User: The target is a DUF6457 domain-containing protein from Micromonosporaceae: MTTTLDDWTTAVCAELGLDAAQVPVPALLDLTRSVAHQVLRPGAPIAAYLLGIAVGRGAEPAEAANRLRDLVANWPVQLGSEGPGDTRA

The starting antibody Fv, numbered sequentially along each chain, is: VH: EVQLVQSGAEVKKPGSSVKVSCKASGGTLSSSYISWVRQAPGQGLEWMGGIIPVIDDANYAQKFQGRVTITADESTSTAYMELSSLRSEDTAVYYCARLNLKSGGGEFSSWGQGTLVTVSS VL: NFMLTQPHSVSESPGKTVTISCTRSSGSKIDWSLYWYQQRPGSAPTTVIYRGDKRPSGVPDRFSGSIDSSSNSASLTISGLKTEDEADYYCQSFDDFLSEWVFGGGTKLTVL

The predicted pose of the binder on its target:
């Protein structure tokens, strides 16, 4: 009775009438992790949703994800969001 | 295999509106982006807009923003395009085309047969 | 929006190979949201290449697509030309800044 990420993704696609996309799950998880750290935790699910809209409209998935990754990397440091290993140069 | 069947030809007066339908046969609009494309006589293809029916998300070319409305009815597997404030320059064949989202980003796998809309006084 | 530039016409003899170019204007890089359509007179378009280099089921393997990042362009190559290949060919790409699709101007292929 252990649910896997693949089981969940398959069930969601079936419920919504979608096929499992070639959206790379590890890359998506890395992106949303980066958003949660650098921007805001609630921003992570919002970014994933908006990426899905862009891809659904025709954007190339890897390029759309790259644009979001660049946006996160350039996001201003927030008060109270400092963490260990900060790479300010 | 999804086939797209469009409504019949229409003759319209300037200033009126037209609504063209695009029905999926042999399948549903699930996992699809439905695009609307027009072609004026002797001219090339021009994208107007489209819709992701499963989330009701429509987007439009800047040129048509404010004049075009794209909707979908999943219960009848039909997409619609309505163009308002018609002018003679809107005389064209209007196509719907399906981007199949199942193939990892998309594939325009089918096109409707086209609907001639003639705008004349 | 960017523009996609295609030659207005190309011609070649049956059995030969033709290449139709599709060049994306400056300001953004061409990517794999890139499609090719064939349209015979009086008919709806049909897809011959999707996502830059893939063929839909039923499209002969003598149709191929490629993308050249250095020239910011895509190419449709048709080998072993047949008279039935005489048609208009359009490329299409996605503007991911504006979330809009863009068509090239089209290329008339004549097979002589």
């Amino acid at each position: 009775m252990t649910t896997t990420l693949d089981d969940w993704t398959t069930a969601v696609c079936a419920e919504l009438g979608l096929d499992a996309a070639q959206v790379p799950v590890p890359a998506l998880l890395d992106l949303t992790r980066s958003v949660a750290h650098q921007v805001l935790r609630p921003g992570a699910p919002i970014a994933a949703y908006l990426l899905g809209i862009a891809v659904g409209r025709g954007a190339e998935p890897a390029e759309a994800a790259n644009r979001l990754r660049d946006l996160v990397a350039n996001w201003p440091v927030q008060l109270g969001s400092e963490g260990p290993g900060d790479t300010r140069a | 295999e999804v086939q797209l069947v469009q409504s019949g030809a229409e003759v319209k007066k300037p200033g009126s509106s037209v609504k063209v339908s695009c029905k999926a046969s042999g399948g549903t609009l699930s996992s699809s982006y439905i695009s609307w494309v027009r072609q004026a006589p002797g001219q090339g293809l021009e994208w107007m807009g489209g819709i992701i029916p499963v989330i009701d998300d429509a987007n439009y070319a800047q040129k048509f923003q404010g004049r075009v409305t794209i909707t979908a009815d999943e219960s009848t597997s039909t997409a619609y395009m309505e163009l308002s404030s018609l002018r003679s320059e809107d005389t064209a064949v209007y196509y719907c085309a399906r981007l199949n989202l199942k193939s990892g980003g998309g594939e325009f796998s089918s096109w409707g047969q086209g609907t001639l809309v003639t705008v004349s006084s | 929006n960017f523009m996609l530039t295609q030659p207005h016409s190309v011609s070649e003899s049956p059995g030969k190979t033709v290449t139709i170019s599709c060049t994306r204007s400056s300001g953004s890089k061409i990517d794999w949201s890139l499609y090719w359509y064939q349209q015979r007179p009086g008919s709806a378009p049909t897809t011959v290449i999707y996502r830059g280099d893939k063929r839909p089921s039923g499209v002969p393997d003598r149709f191929s697509g490629s993308i050249d990042s250095s020239s910011n362009s895509a190419s449709l190559t048709i080998s072993g030309l047949k008279t039935e290949d005489e048609a208009d060919y359009y490329c299409q790409s996605f503007d991911d800044f504006l979330s809009e699709w863009v068509f090239g101007g089209g290329t008339k292929l004549t097979v002589l």

Reply: All structures and binding effects here come from computation rather than measurement.

User: How is binding affected by threonine in place of light-chain Asp96?

Reply: Very positively, by prediction. The starting design has no reliable pose, whereas Thr96 rests against target Ala59, Ala64 and Arg67. A small neutral side chain plausibly suits those alanines better than a carboxylate. This becomes the parent sequence.

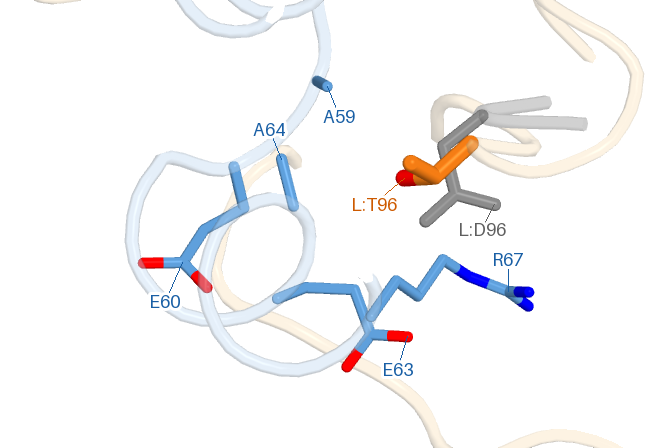
Light-chain threonine (orange) replaces Asp96 (gray), with target Ala59, Ala64 and Arg67 in blue. Here and below, any dashes link polar atoms that lie close in one sampled model; only those that persist from model to model count as bonds in the text.

User: Do histidine in place of light-chain Asp31 and leucine in place of light-chain Phe94 strengthen predicted binding?

Reply: No, it appears far weaker, with no dependable pose. Asp31 sits unfavorably near target Glu60 and Glu63, but Phe94 covers target Arg57, Gly58 and Ala59. Losing that ring may outweigh any relief from repulsion.

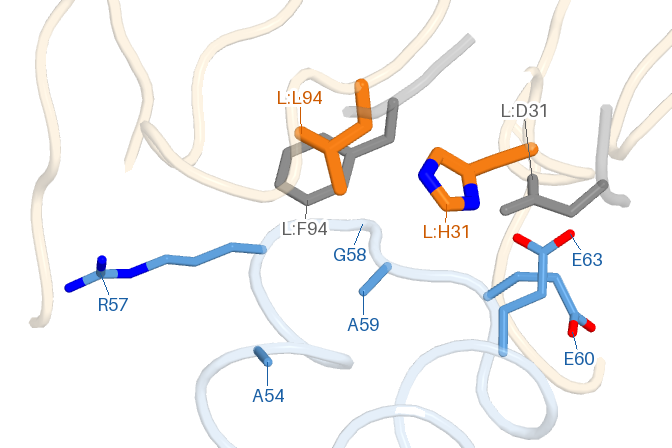
Light-chain Leu94 and His31 substitutions, with target Arg57 through Glu60 and Glu63.

User: Is alanine in place of heavy-chain Gly105, with serine in place of light-chain Phe97, an upgrade?

Reply: Yes, a predicted upgrade, and both carry forward. Ala105 meets target Pro61, where glycine has no stable contact, while position 97 only grazes target Arg67 either way. Light-chain Asp31 also loses its close charge opposition with target Glu60. Either substitution could be responsible.

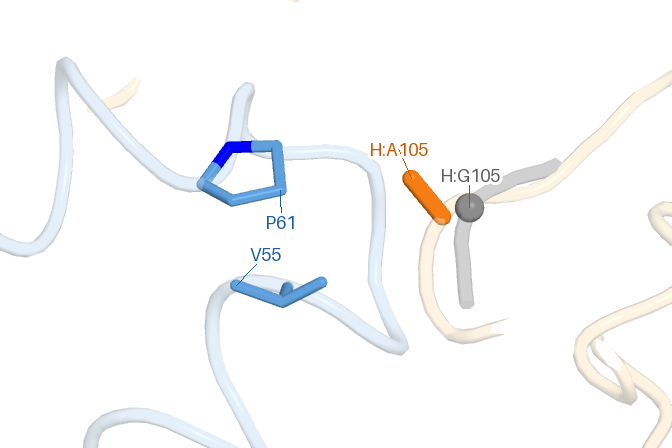
Heavy-chain alanine replacing Gly105, with target Val55 and Pro61.

User: With leucine in place of heavy-chain Gly104 and tyrosine in place of light-chain Asp31, is binding more or less avid?

Reply: Less avid, as modelled. Position 104 trades a glancing touch on target Val55 for packing against Gln22, and light-chain Thr96 gains a hydrogen bond to target Glu63. However, position 31 loses target Glu60 and heavy-chain Ala105 loses target Pro61, which may cost more.

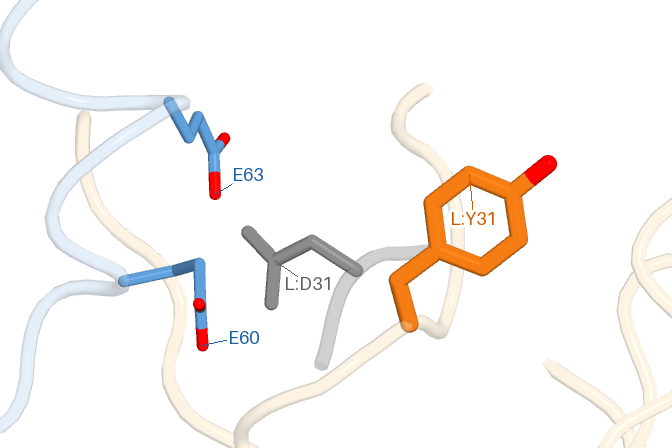
Light-chain tyrosine replacing Asp31, with target Glu60 and Glu63.

User: Describe binding with arginine in place of light-chain Trp32.

Reply: It is predicted to roughly match the parent sequence, which stays. Tryptophan lies against target Glu60, whereas arginine hardly reaches it and forms no salt bridge despite its opposite charge.

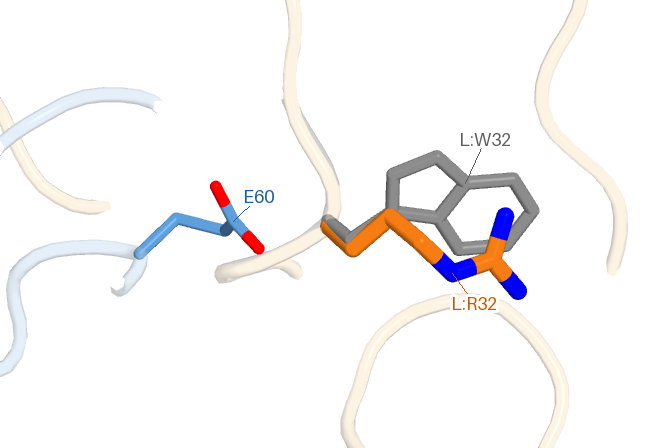
Light-chain arginine replacing Trp32, with target Glu60.

User: Predict the consequence of tyrosine in place of light-chain Ser33.

Reply: Much weaker engagement is expected. Serine touches target Glu60 and hydrogen-bonds to the Gly58 backbone. Tyrosine contacts target Glu60 and Pro61 but loses that bond, suggesting that this spot needs a hydroxyl on a short side chain.

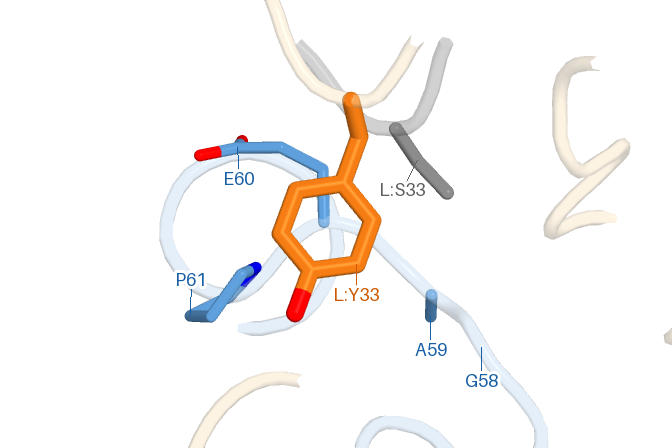
Light-chain tyrosine replacing Ser33, with target Gly58 through Pro61.

User: How is binding affected by arginine in place of heavy-chain Ile52 and tyrosine in place of heavy-chain Asp57?

Reply: Very negatively in the prediction, which yields no trustworthy pose. In the parent sequence, Ile52 sits against target Gly56, and Asp57 forms a salt bridge with target Arg57. Removing the acid while adding a positive charge nearby probably disfavors that arginine.

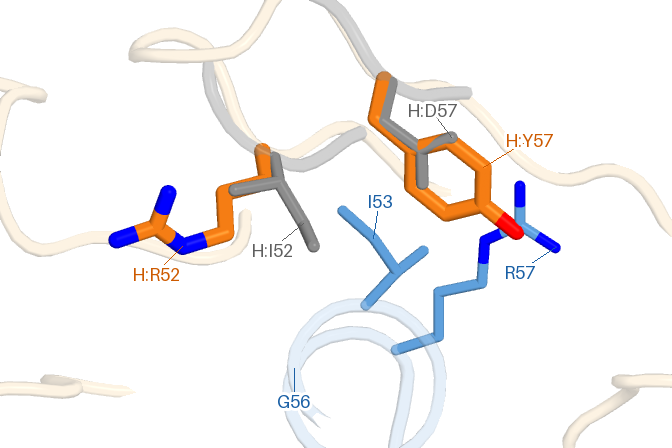
Heavy-chain Arg52 and Tyr57 substitutions overlaid on the parent pose, with target Ile53, Gly56 and Arg57.

User: Do glutamine in place of heavy-chain Tyr33 and tyrosine in place of heavy-chain Ile55 strengthen predicted binding?

Reply: No, it appears far weaker. Position 33 exchanges packing on target Arg57 for a hydrogen bond to its backbone, while position 55 keeps target Ile53 and adds Tyr49. Elsewhere, contacts with target Gly58, Ala59 and Pro61 disappear, hinting at a wider disturbance.

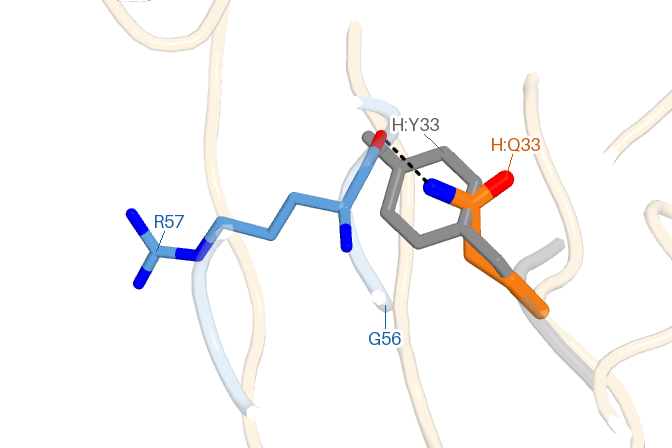
Heavy-chain glutamine replacing Tyr33, with target Gly56 and Arg57.

User: Is tyrosine in place of heavy-chain Leu99, with serine in place of light-chain Thr96, an upgrade?

Reply: No, a predicted downgrade. Leu99 has no lasting contact, and tyrosine only skims target Val55, Gly56 and Gly58. Ser96 hydrogen-bonds to target Arg67 but gives up threonine's packing there and on Ala59. Some packing on target Glu60 and Pro61 also goes.

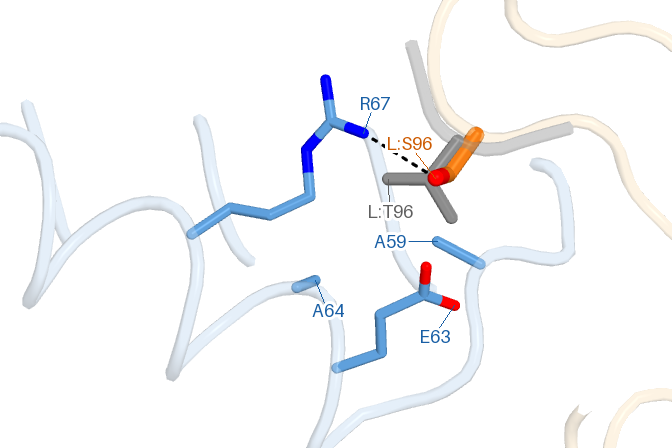
Light-chain serine replacing Thr96, with target Ala59 and Arg67.

User: With asparagine in place of heavy-chain Ser103, is binding more or less avid?

Reply: About equally avid, as computed, so serine stays. Both small polar side chains lean on target Gln22.

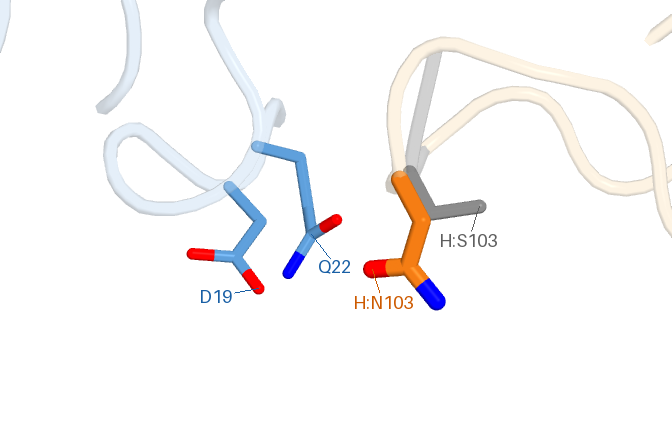
Heavy-chain asparagine replacing Ser103, with target Asp19 and Gln22.

User: Describe binding with tyrosine in place of light-chain Phe94 and serine in place of light-chain Thr96.

Reply: It is predicted to be weaker than the parent sequence's. Tyr94 keeps the ring's contacts with target Arg57 through Ala59, but Ser96 merely brushes target Ala59 and Arg67, and light-chain Ser99 loses its hydrogen bond to target Arg57. Threonine's methyl group may matter, though neither Ser96 design isolates it.

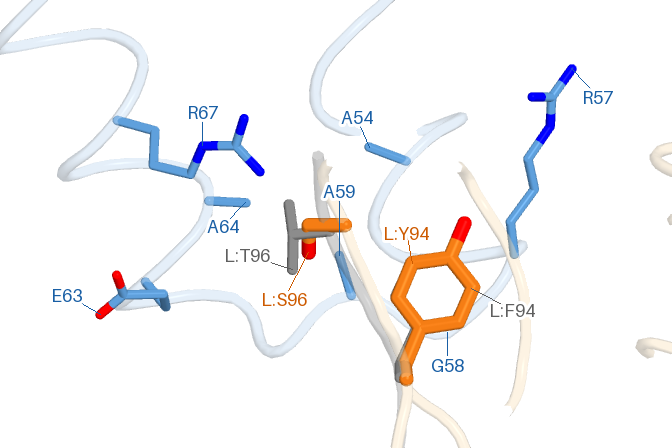
Light-chain Tyr94 and Ser96 substitutions, with target Arg57 through Ala59 and Arg67.

User: Predict the consequence of isoleucine in place of light-chain Trp32 and leucine in place of light-chain Phe94.

Reply: Weaker engagement is expected. Ile32 still meets target Glu60, while Leu94 keeps target Gly58 and Ala59 but misses Arg57. Neighboring light-chain residues also lose packing on target Glu60 and Ala59, so the smaller side chains may loosen the whole patch.

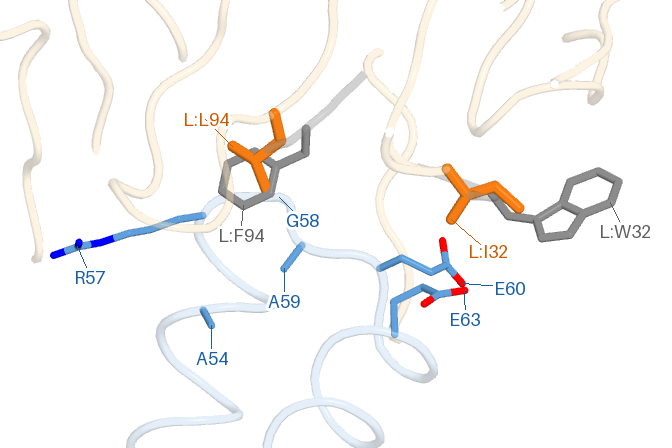
Light-chain Leu94 and Ile32 substitutions, with target Arg57 through Glu60.

User: How is binding affected by phenylalanine in place of heavy-chain Lys102 and tyrosine in place of light-chain Phe94?

Reply: Very negatively, as modelled, and no convincing pose emerges. Lys102 normally lies against target Leu18 and pairs backbones with Asp19, while Phe94 covers target Arg57 through Ala59. Since the earlier Tyr94 design keeps its pose, suspicion falls on Phe102, without proof.

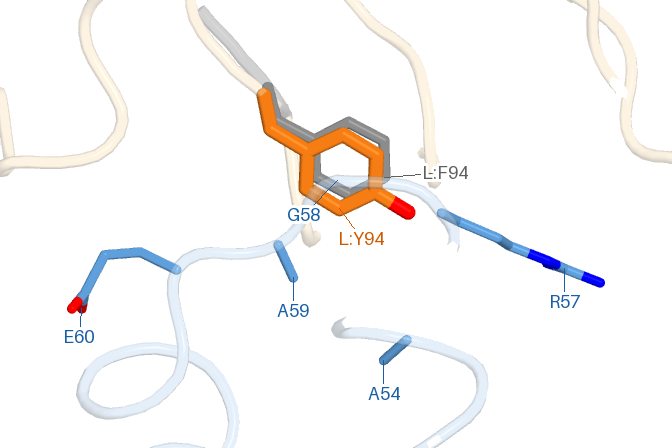
Light-chain tyrosine replacing Phe94, overlaid on the parent pose, with target Arg57 through Ala59.

User: Do leucine in place of heavy-chain Val54 and serine in place of light-chain Asp31 strengthen predicted binding?

Reply: Yes, it appears stronger, and both join the parent sequence. Leu54 just reaches target Leu16, where valine makes no steady contact. Ser31 trades aspartate's contact with target Glu60 for a hydrogen bond to Glu63. Further hydrogen bonds link light-chain Thr96 to target Glu63, light-chain Ser97 to target Arg67, and heavy-chain Ser31 to the target's Leu16 backbone. Removing an acid beside two glutamates plausibly helps, though the substitutions are not separated.

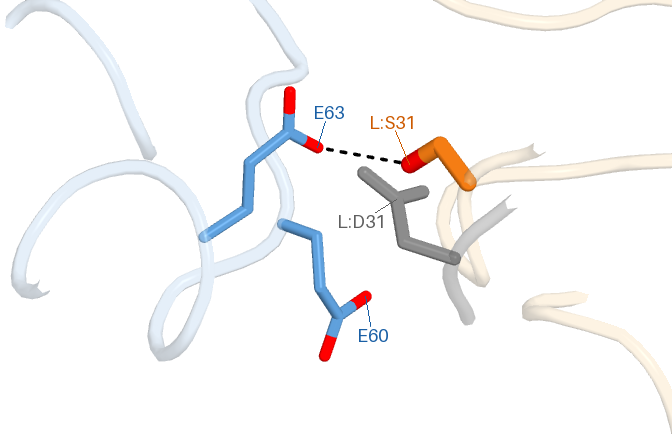
Light-chain serine replacing Asp31, with target Glu60 and Glu63.

User: Is histidine in place of heavy-chain Ser103 an upgrade?

Reply: No, a predicted sideways move, and it is not kept. Histidine retains serine's contact with target Gln22 and adds Asp19 without evident benefit.

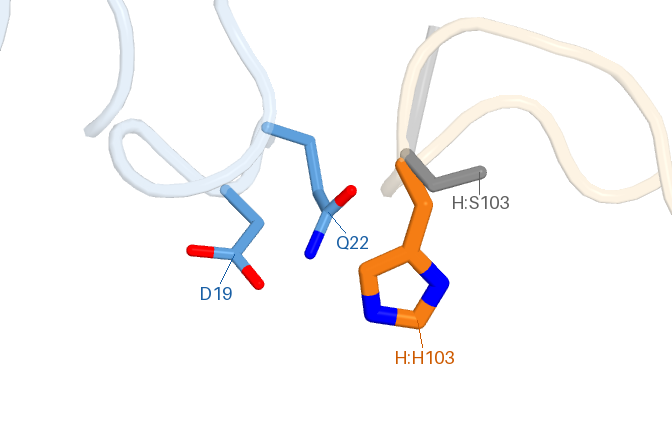
Heavy-chain histidine replacing Ser103, with target Asp19 and Gln22.

User: With valine in place of heavy-chain Ile52, is binding more or less avid?

Reply: Less avid, by prediction. Both touch target Gly56, but heavy-chain Ile55 loses target Ile53, and light-chain Thr96 loses its bond to target Glu63, although the light-chain Trp32 backbone gains one. The shorter side chain may shift how the antibody sits.

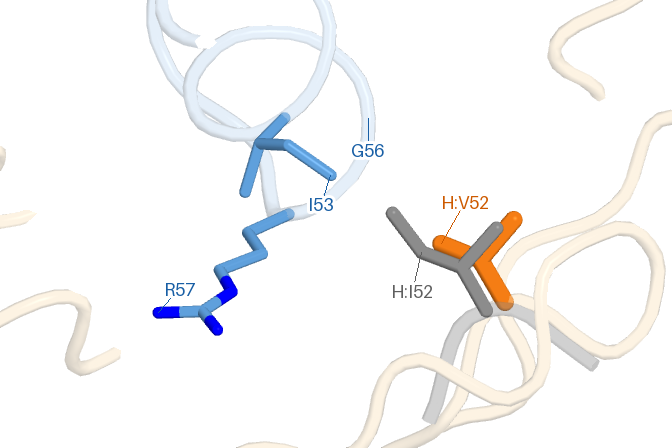
Heavy-chain valine replacing Ile52, with target Ile53, Gly56 and Arg57.

User: Describe binding with tyrosine in place of heavy-chain Ile55 and glutamine in place of light-chain Phe94.

Reply: It is computed to be far weaker. Tyr55 keeps target Ile53. Gln94 hydrogen-bonds to the target backbone at Arg57 and Ala59 but loses the ring's packing on Arg57 and Gly58. Contacts with target Leu16 and Gln22 also lapse. The new polar bonds apparently fail to compensate.

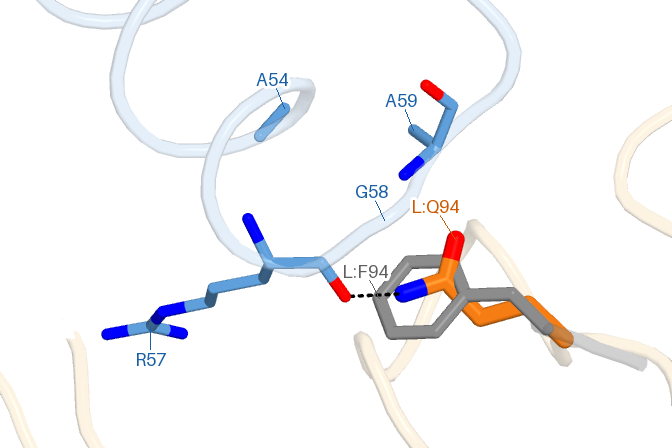
Light-chain glutamine replacing Phe94, with target Arg57 through Ala59.

User: Predict the consequence of phenylalanine in place of heavy-chain Ser31 and glutamate in place of light-chain Trp32.

Reply: Much weaker engagement is expected. Phe31 rests on target Leu16 and Leu18, sacrificing serine's hydrogen bonds to the target's Leu16 and Gly17 backbone. Glu32 touches target Glu60 as tryptophan does, but brings like charges together. Either could hurt.

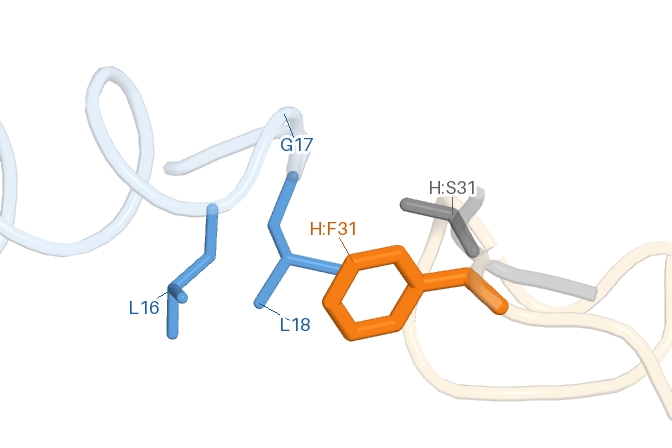
Heavy-chain phenylalanine replacing Ser31, with target Leu16 through Leu18.

User: Which design is best overall?

Reply: The one with heavy-chain Leu54 and Ala105 and light-chain Ser31, Thr96 and Ser97. Its predicted binding is far better than the starting design's, with moderate confidence in the interface.

Its sequence is: VH: EVQLVQSGAEVKKPGSSVKVSCKASGGTLSSSYISWVRQAPGQGLEWMGGIIPLIDDANYAQKFQGRVTITADESTSTAYMELSSLRSEDTAVYYCARLNLKSGAGEFSSWGQGTLVTVSS VL: NFMLTQPHSVSESPGKTVTISCTRSSGSKISWSLYWYQQRPGSAPTTVIYRGDKRPSGVPDRFSGSIDSSSNSASLTISGLKTEDEADYYCQSFDTSLSEWVFGGGTKLTVL

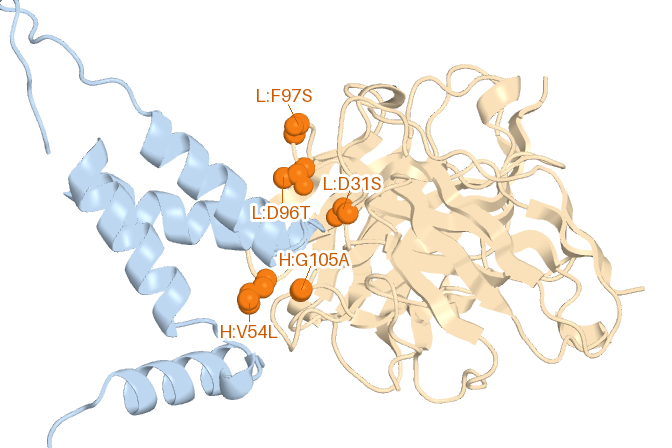
The whole complex, with the target pale blue, the antibody pale orange and the substituted side chains as orange spheres.

User: What does this target want from a binder?

Reply: The predictions favor a close fit around target Gly56 through Pro61. Target Arg57 takes aromatic packing from heavy-chain Tyr33 and light-chain Phe94 and Trp101, plus a salt bridge from heavy-chain Asp57. Nonpolar heavy-chain Ile52, Ile55 and Ala105 cover target Gly56, Ile53 and Pro61, respectively. Target Glu60 pairs with light-chain Arg51.

They also favor small hydroxyl side chains: light-chain Ser31, Ser33, Thr96 and Ser97 along target Gly58, Glu63 and Arg67, and heavy-chain Ser31 at the target's Leu16 and Gly17 backbone. Heavy-chain Lys102 holds target Leu18 and Asp19, while heavy-chain position 103 tolerates other polar residues.

They disfavor acids near target Glu60 and Glu63, bulky rings replacing serines that bond to the target backbone, and shortening heavy-chain Ile52. Every design replacing light-chain Phe94 also fares worse, though always alongside another substitution.